# Designing a nanobody against a DUF2218 domain-containing protein

How can one binder satisfy a surface that mixes opposite charges, histidine rings and nonpolar side chains? This is the problem posed by the target, a DUF2218 domain-containing protein from Gammaproteobacteria. Its helices present arginines and histidines alongside leucine and valine, while nearby loops add a lysine and several aspartates. Covering the nonpolar groups is generally favorable, but a polar group that loses its water needs a new partner.

Target sequence: MHESSAQIVTSSGQRLINRLCKHWAHKLEVDADQGRVVFDGGLCLMSADEDALRVQLQADDAERLELLKGVVASHLERMAGKEELEIRWQ

Starting nanobody: EVQLVESGGGVVQPGGSLRLSCAASGFTLRRFDMYWYRQAAGIERELIASISVSGGTYYVDSVKGRFTISRDNSENTMYLQMNSLRAEDTGLYYCTAENDPNDRGITSEYEYWGQGTLVTVSS

The predicted pose of the binder on its target:
Amino acid sequence: MHESSAQIVTSSGQRLINRLCKHWAHKLEVDADQGRVVFDGGLCLMSADEDALRVQLQADDAERLELLKGVVASHLERMAGKEELEIRWQ
Amino acid sequence: EVQLVESGGGVVQPGGSLRLSCAASGFTLRRFDMYWYRQAAGIERELIASISVSGGTYYVDSVKGRFTISRDNSENTMYLQMNSLRAEDTGLYYCTAENDPNDRGITSEYEYWGQGTLVTVSS
């Protein structure tokens, strides 16, 4: 199991979780209440408080993890609109 | 050069109709799921409709029965037919094309977005 996480400074964390989950809800297994999106060979877990959005990714292998980092980061950036997100994976 | 370009927006009275187009260049829509998003002033972008590679469609409740999404792969274009327009349909309409996030053959370019076309419904 390969894992990575990011903590993103934003006051829009819960709105971003809801929007991202809504985007995929009709195509993927999604639990918006848990901030959970299931990919083939991967998992995205999200949570938010007033000041931050936490994203955790798990994947079957390193190549899959890198792809999912790109997918999730790109969608979050687009859903944030004009807000500029700084996404650093660790 | 990859682009999605929306067109067909304009000013229309309540109850009227518009047909939006989303044309792709630099890539072929055949393999993409396509979406329409709407952004009204002061509101975040919202999904309104989607059409899959296989032609399956999805609509949010507020547009069901009034909007019809379609695609024409031979013209490399997606459409949104909007009927019975209401004031709350006013906004900037974006199309998007998304590679299947479960397709492991994708190396980059996970989705594309257009710049939007403005629809104004006013009396």

All structures and binding effects described here come from computation, and none has been measured in a laboratory. Every edit is made in the binder, and each design is compared with its parent, the best design up to that point.

1. In the binder's CDR3 loop, N102 hydrogen-bonds to target R64 and the backbone of target D40, while I106 rests against target L67. What does N102L/I106L do? Predicted affinity decreases, and the starting design remains the parent. The variant's contacts are uncertain. Leucine cannot replace asparagine's side-chain hydrogen bonds, which is a plausible cause, but the altered branching at 106 may also matter.

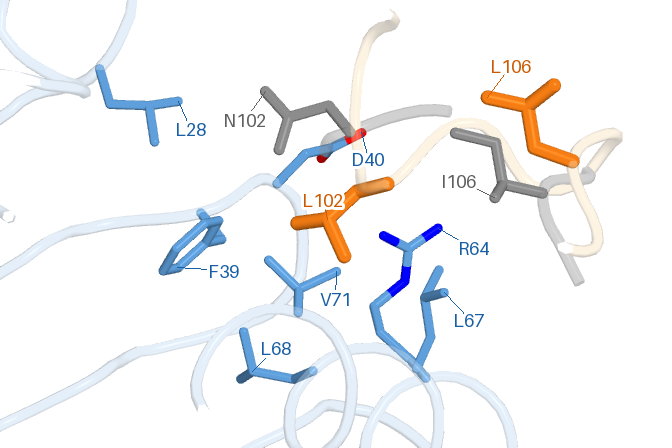
N102L/I106L is shown with old side chains in gray, new ones in orange, and target residues, including D40, R64 and L67, in blue. The close-ups each come from a single predicted structure, whose polar contacts are dashed; a bond that most other predictions lack is treated as absent in the text.

2. CDR3 residue R104 forms salt bridges with target D40, D60 and D61, but also lies against the like-charged target R64. How does the neutral R104Q fare? It is strongly disfavored by the calculation, and no reliable binding geometry emerges. Attraction to the aspartates probably outweighs any repulsion from R64.

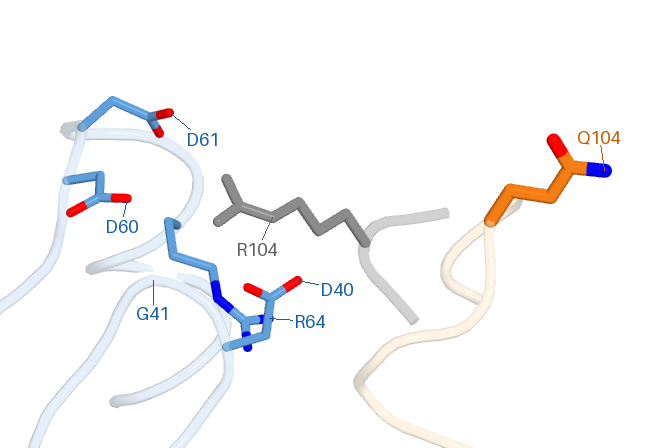
R104Q is overlaid on the parent's pose near target D40, D60, D61 and R64.

3. E98 in CDR3 hydrogen-bonds to target H23, W24 and H75 and pairs with target K27, while binder N102 engages target D40 and R64. What follows from E98D/N102G? Predicted affinity decreases sharply. There is no dependable structure to inspect, but aspartate may fall short of glutamate's partners, and glycine gives up a side chain and may loosen the loop.

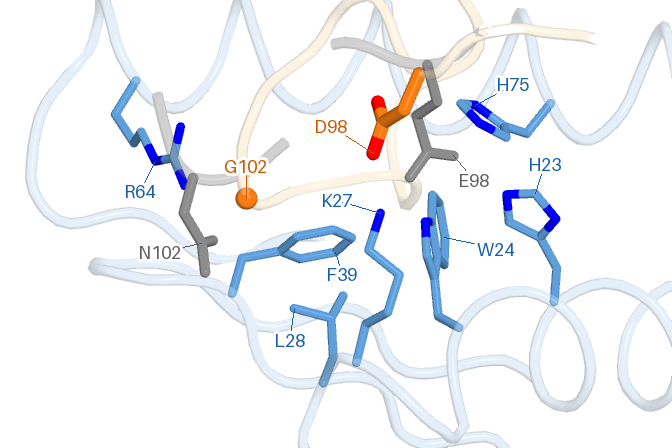
E98D/N102G is overlaid on the parent's pose beside target H23, W24, K27, R64 and H75.

4. D33 in CDR1 makes a salt bridge with target K27, and D103 in CDR3 only grazes target L67. What is the effect of D33E/D103L? The pair is predicted to destabilize the complex greatly, leaving its geometry unclear. A longer acid may fit poorly against K27, or D103 may help shape its own loop. This design cannot separate the two.

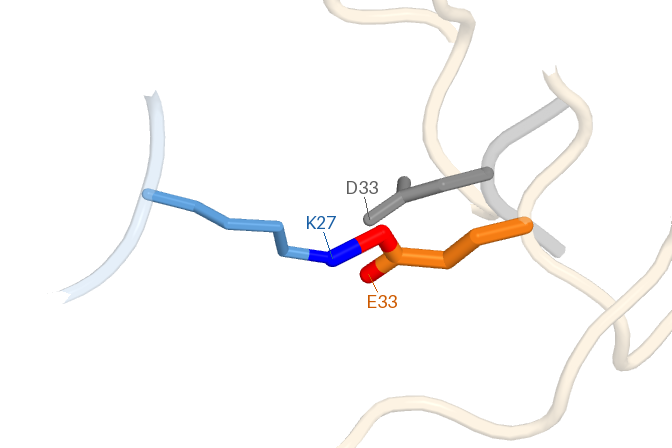
D33E is shown with target K27.

5. Y58 in CDR2 lies against target H26, and binder I106 against target L67. How does Y58M/I106Y compare? It is predicted to impair binding. M58 finds no lasting partner, and although Y106 touches target L67 and V71, binder Y110 loses contact with target G70 and V71. The new ring seems to displace a neighbor, offering little to offset the loss at H26.

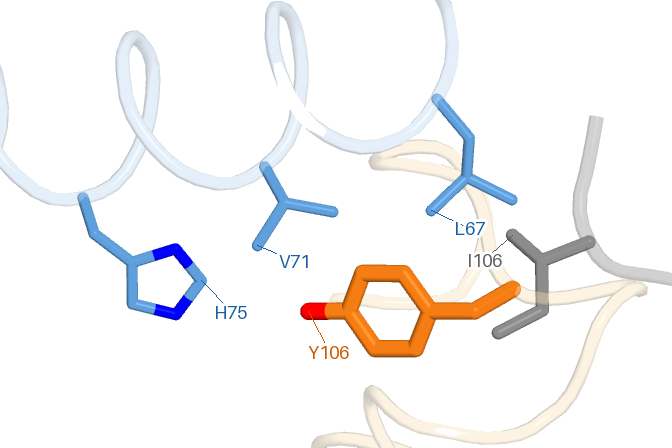
I106Y is shown with target L67, V71 and H75.

6. Binder N102 and R104 both contact target D40 and R64, and R104 also reaches target D60 and D61. What happens with N102V/R104W? The calculation heavily disfavors it and cannot place the binder with confidence. Two largely nonpolar side chains probably make poor partners for this charged patch.

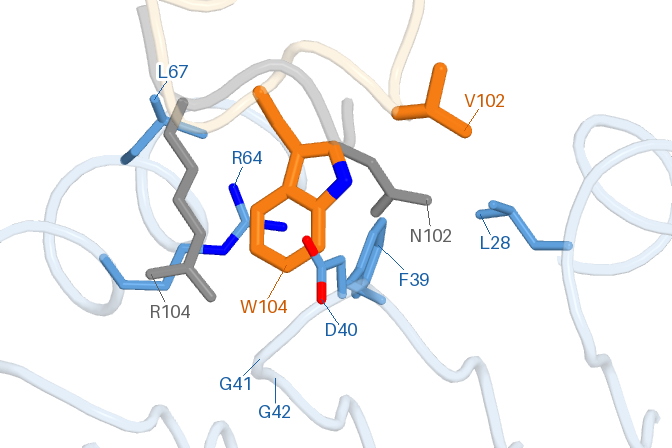
N102V/R104W is overlaid on the parent's pose near target F39, D40 and R64.

7. What if Y58P alone replaces the binder ring that meets target H26? Predicted affinity decreases, and the new contacts are unresolved. Proline may distort the local backbone, but the loss of the aromatic ring is an explanation that would also fit design 5.

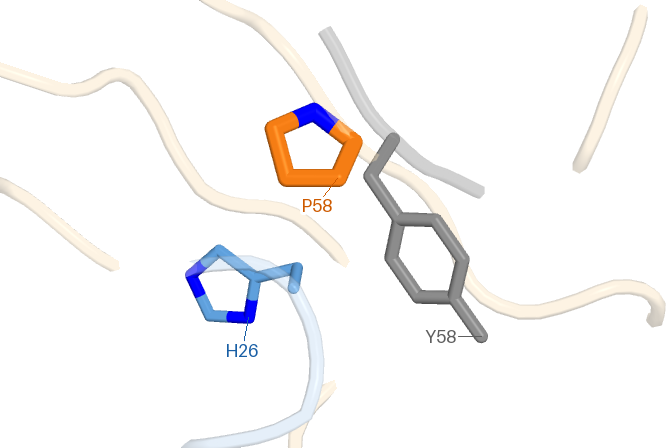
Y58P is shown with target H26.

8. Y35 in CDR1 sits against target H23, and S50 in CDR2 hydrogen-bonds to target H26. Where does Y35A/S50N lead? It is predicted to impair binding severely. With no trustworthy model of the complex, either a gap left by alanine or crowding by asparagine could be responsible.

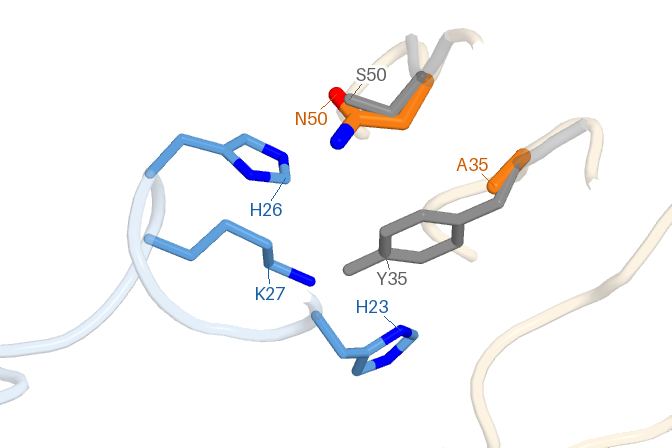
Y35A/S50N is overlaid on the parent's pose beside target H23, H26 and K27.

9. Y35D/D103I replaces that same ring beside target H23, along with the aspartate that skims target L67. What is the result? Predicted affinity falls steeply, and the binder's placement is uncertain. As in design 8, losing the ring at 35 is a suspect, but so is making 103 nonpolar, as in design 4.

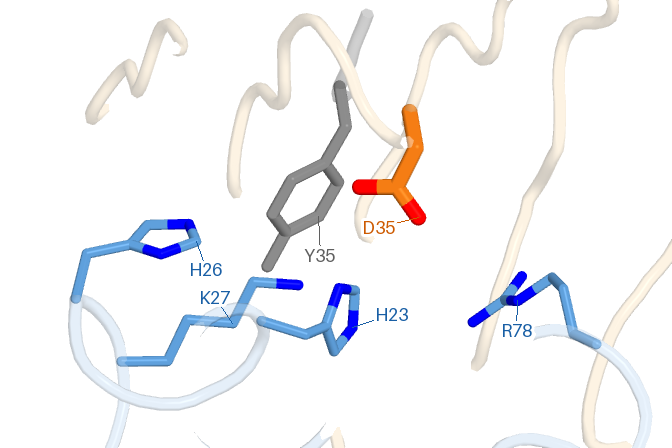
Y35D is shown with target H23, H26, K27 and R78.

10. In CDR3, T107 has no consistent target contact, whereas Y110 covers target L67, G70 and V71. What does T107V/Y110E do? Predicted affinity increases, and this design becomes the parent. V107 brushes L67, and E110 has no regular partner. Elsewhere, binder D33 and Y35 gain hydrogen bonds to target H26 and H23, respectively, and binder L47 meets target K22. Binder Y37 and E111 lose their respective contacts with target M79 and H75. The edited residues' contacts do not explain the gain, which may reflect a small shift of the whole binder.

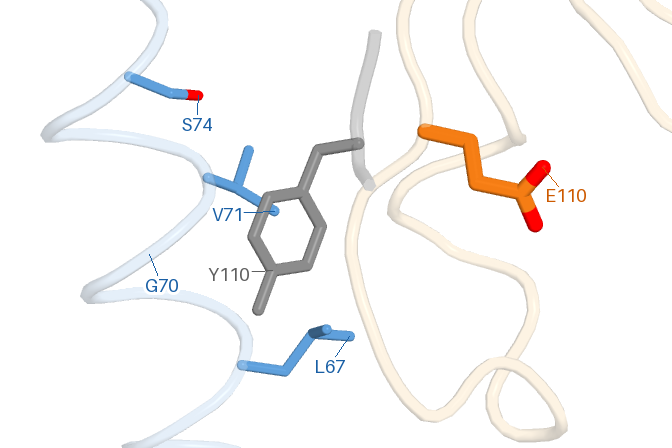
Y110E is shown with target L67, G70, V71 and S74.

11. In this parent, E98 still hydrogen-bonds to target H23, W24 and H75, and I106 still touches target L67. How does E98D/I106P fare? It is strongly disfavored by the calculation, with no well-defined bound arrangement. The shortened acid recalls design 3, although proline could also bend CDR3 out of shape.

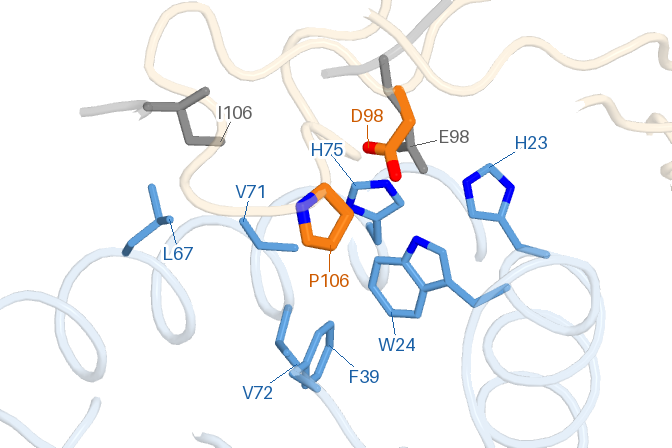
E98D/I106P is overlaid on the parent's pose near target H23, W24, L67 and H75.

12. Binder S50 touches and hydrogen-bonds to target H26, while binder E98 engages target H23, W24 and H75. What comes of S50R/E98A? A large destabilization of the complex is predicted, and the contacts cannot be assigned. Alanine cannot reproduce glutamate's hydrogen bonds, and arginine may be too bulky at 50, so either edit could account for it.

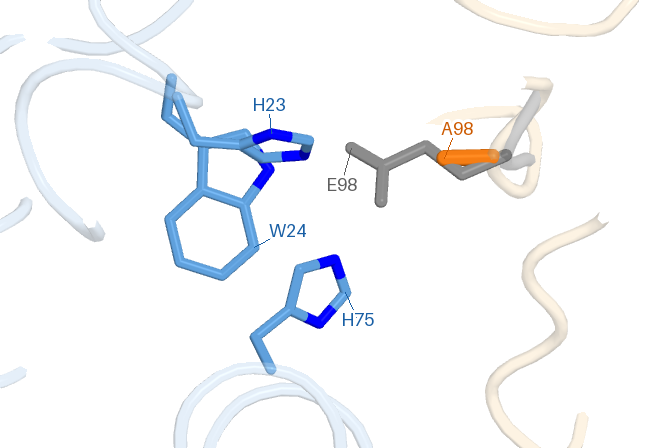
E98A is overlaid on the parent's pose beside target H23, W24 and H75.

13. Binder Y35 now hydrogen-bonds to target H23 and lies against both it and target H26. What is the effect of Y35H? It is predicted to improve binding and is carried forward. H35 keeps the hydrogen bond and packing with H23 but no longer touches H26. Binder P101 gains contact with target L28, while binder E98 loses its hydrogen bond to target W24. A smaller polar ring may fit better here while preserving the flat face that alanine and aspartate lack.

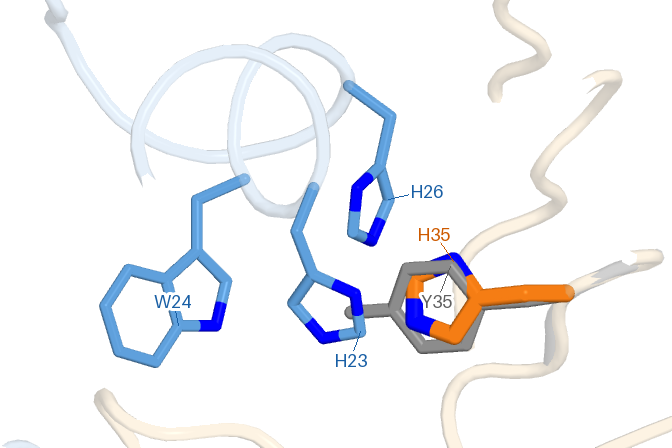
Y35H is shown with target H23, W24 and H26.

14. The parent's R104 pairs with target D60 and D61 while lying alongside target R64. What does R104S change? Predicted affinity decreases markedly. S104 makes no persistent contact with the target, probably because serine has neither the reach nor the charge to engage the aspartates.

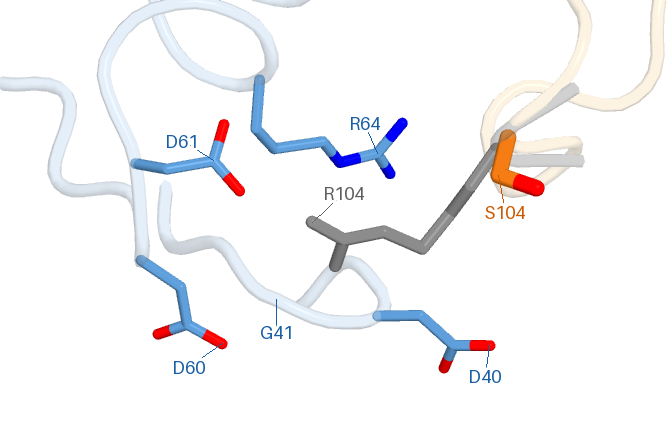
R104S is shown with target D40, D60, D61 and R64.

15. D100 in CDR3 forms a salt bridge with target K27, and binder N102 hydrogen-bonds to the backbone of target D40. How does D100E/N102H compare? It is predicted to impair binding greatly, and the modelled arrangement is unreliable. Both replacements stay polar but are larger, suggesting that at least one position depends on a close geometric fit.

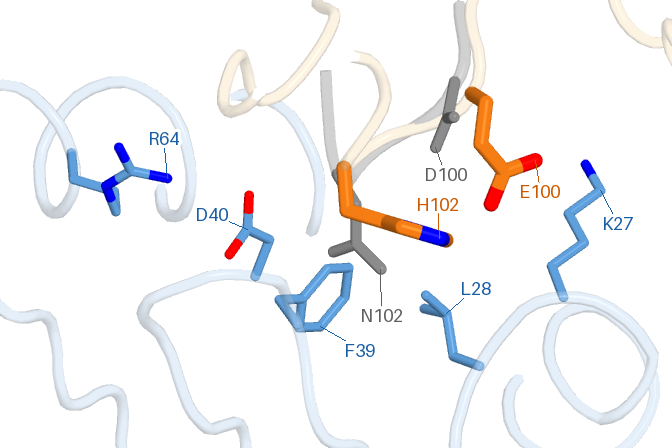
D100E/N102H is shown with target K27, F39, D40 and R64.

16. Binder R104 bridges to target D60 and D61, and S108 in CDR3 makes glancing contact with target L67. What follows from R104N/S108I? The calculation disfavors it by a wide margin and yields no clear geometry. Given designs 2 and 14, the missing arginine is the likeliest cause.

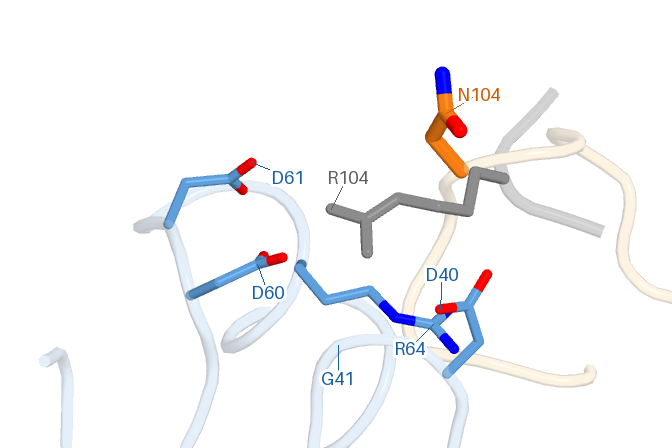
R104N is overlaid on the parent's pose near target D40, D60, D61 and R64.

17. Binder S108 grazes target L67, while its neighbor E109 rests on target V71 and hydrogen-bonds to target S74. What happens with S108I/E109L? The pair is predicted to stabilize the complex, and both edits are kept. I108 still only brushes L67, and L109 retains the V71 contact without the hydrogen bond. Binder E98 regains its bond to target W24, while binder D33 and P101 lose packing against target K27. Leucine plausibly suits the nonpolar V71 better than an acid does, but neither edit is tested alone.

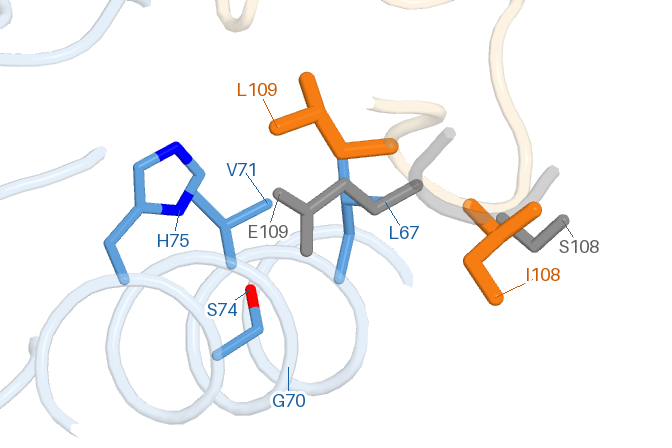
S108I/E109L is shown with target L67, V71 and S74.

Design 17 is the best overall, carrying Y35H/T107V/S108I/E109L/Y110E. The calculation favors it far above the start, with moderate confidence in its modelled interface.

Final nanobody: EVQLVESGGGVVQPGGSLRLSCAASGFTLRRFDMHWYRQAAGIERELIASISVSGGTYYVDSVKGRFTISRDNSENTMYLQMNSLRAEDTGLYYCTAENDPNDRGIVILEEYWGQGTLVTVSS

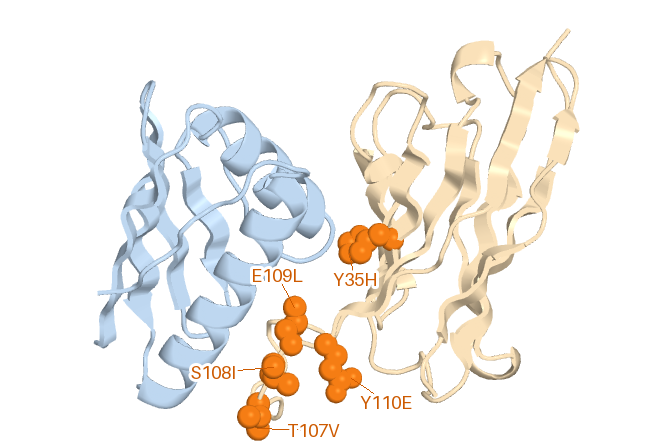
The final complex is shown with the target in pale blue, the binder in pale orange, and side chains that differ from the start as orange spheres.

What does this target want from a binder? The predictions most clearly favor a long, positive side chain at binder position 104, where arginine reaches target D60 and D61. They also favor a ring at binder position 35 against target H23, with histidine ahead of tyrosine, and Y58 against target H26. Paired edits suggest keeping binder E98 for target H23, W24 and H75, binder D33 and D100 for target K27, and binder N102 for the backbone of target D40.

Along target L67 and V71, the favored design presents aliphatic side chains at binder positions 106 to 109 and does without tyrosine at 110. Its framework also contributes contacts that no edit tests, including Y37 with target H23, E44 with target R15 and R19, and E111 and W113 with target R78. The predictions argue against removing the binder's charge at 104 or its rings at 35 and 58. Less directly, they also argue against resizing its polar contact residues at 33, 98, 100 and 102, even when the charge is preserved.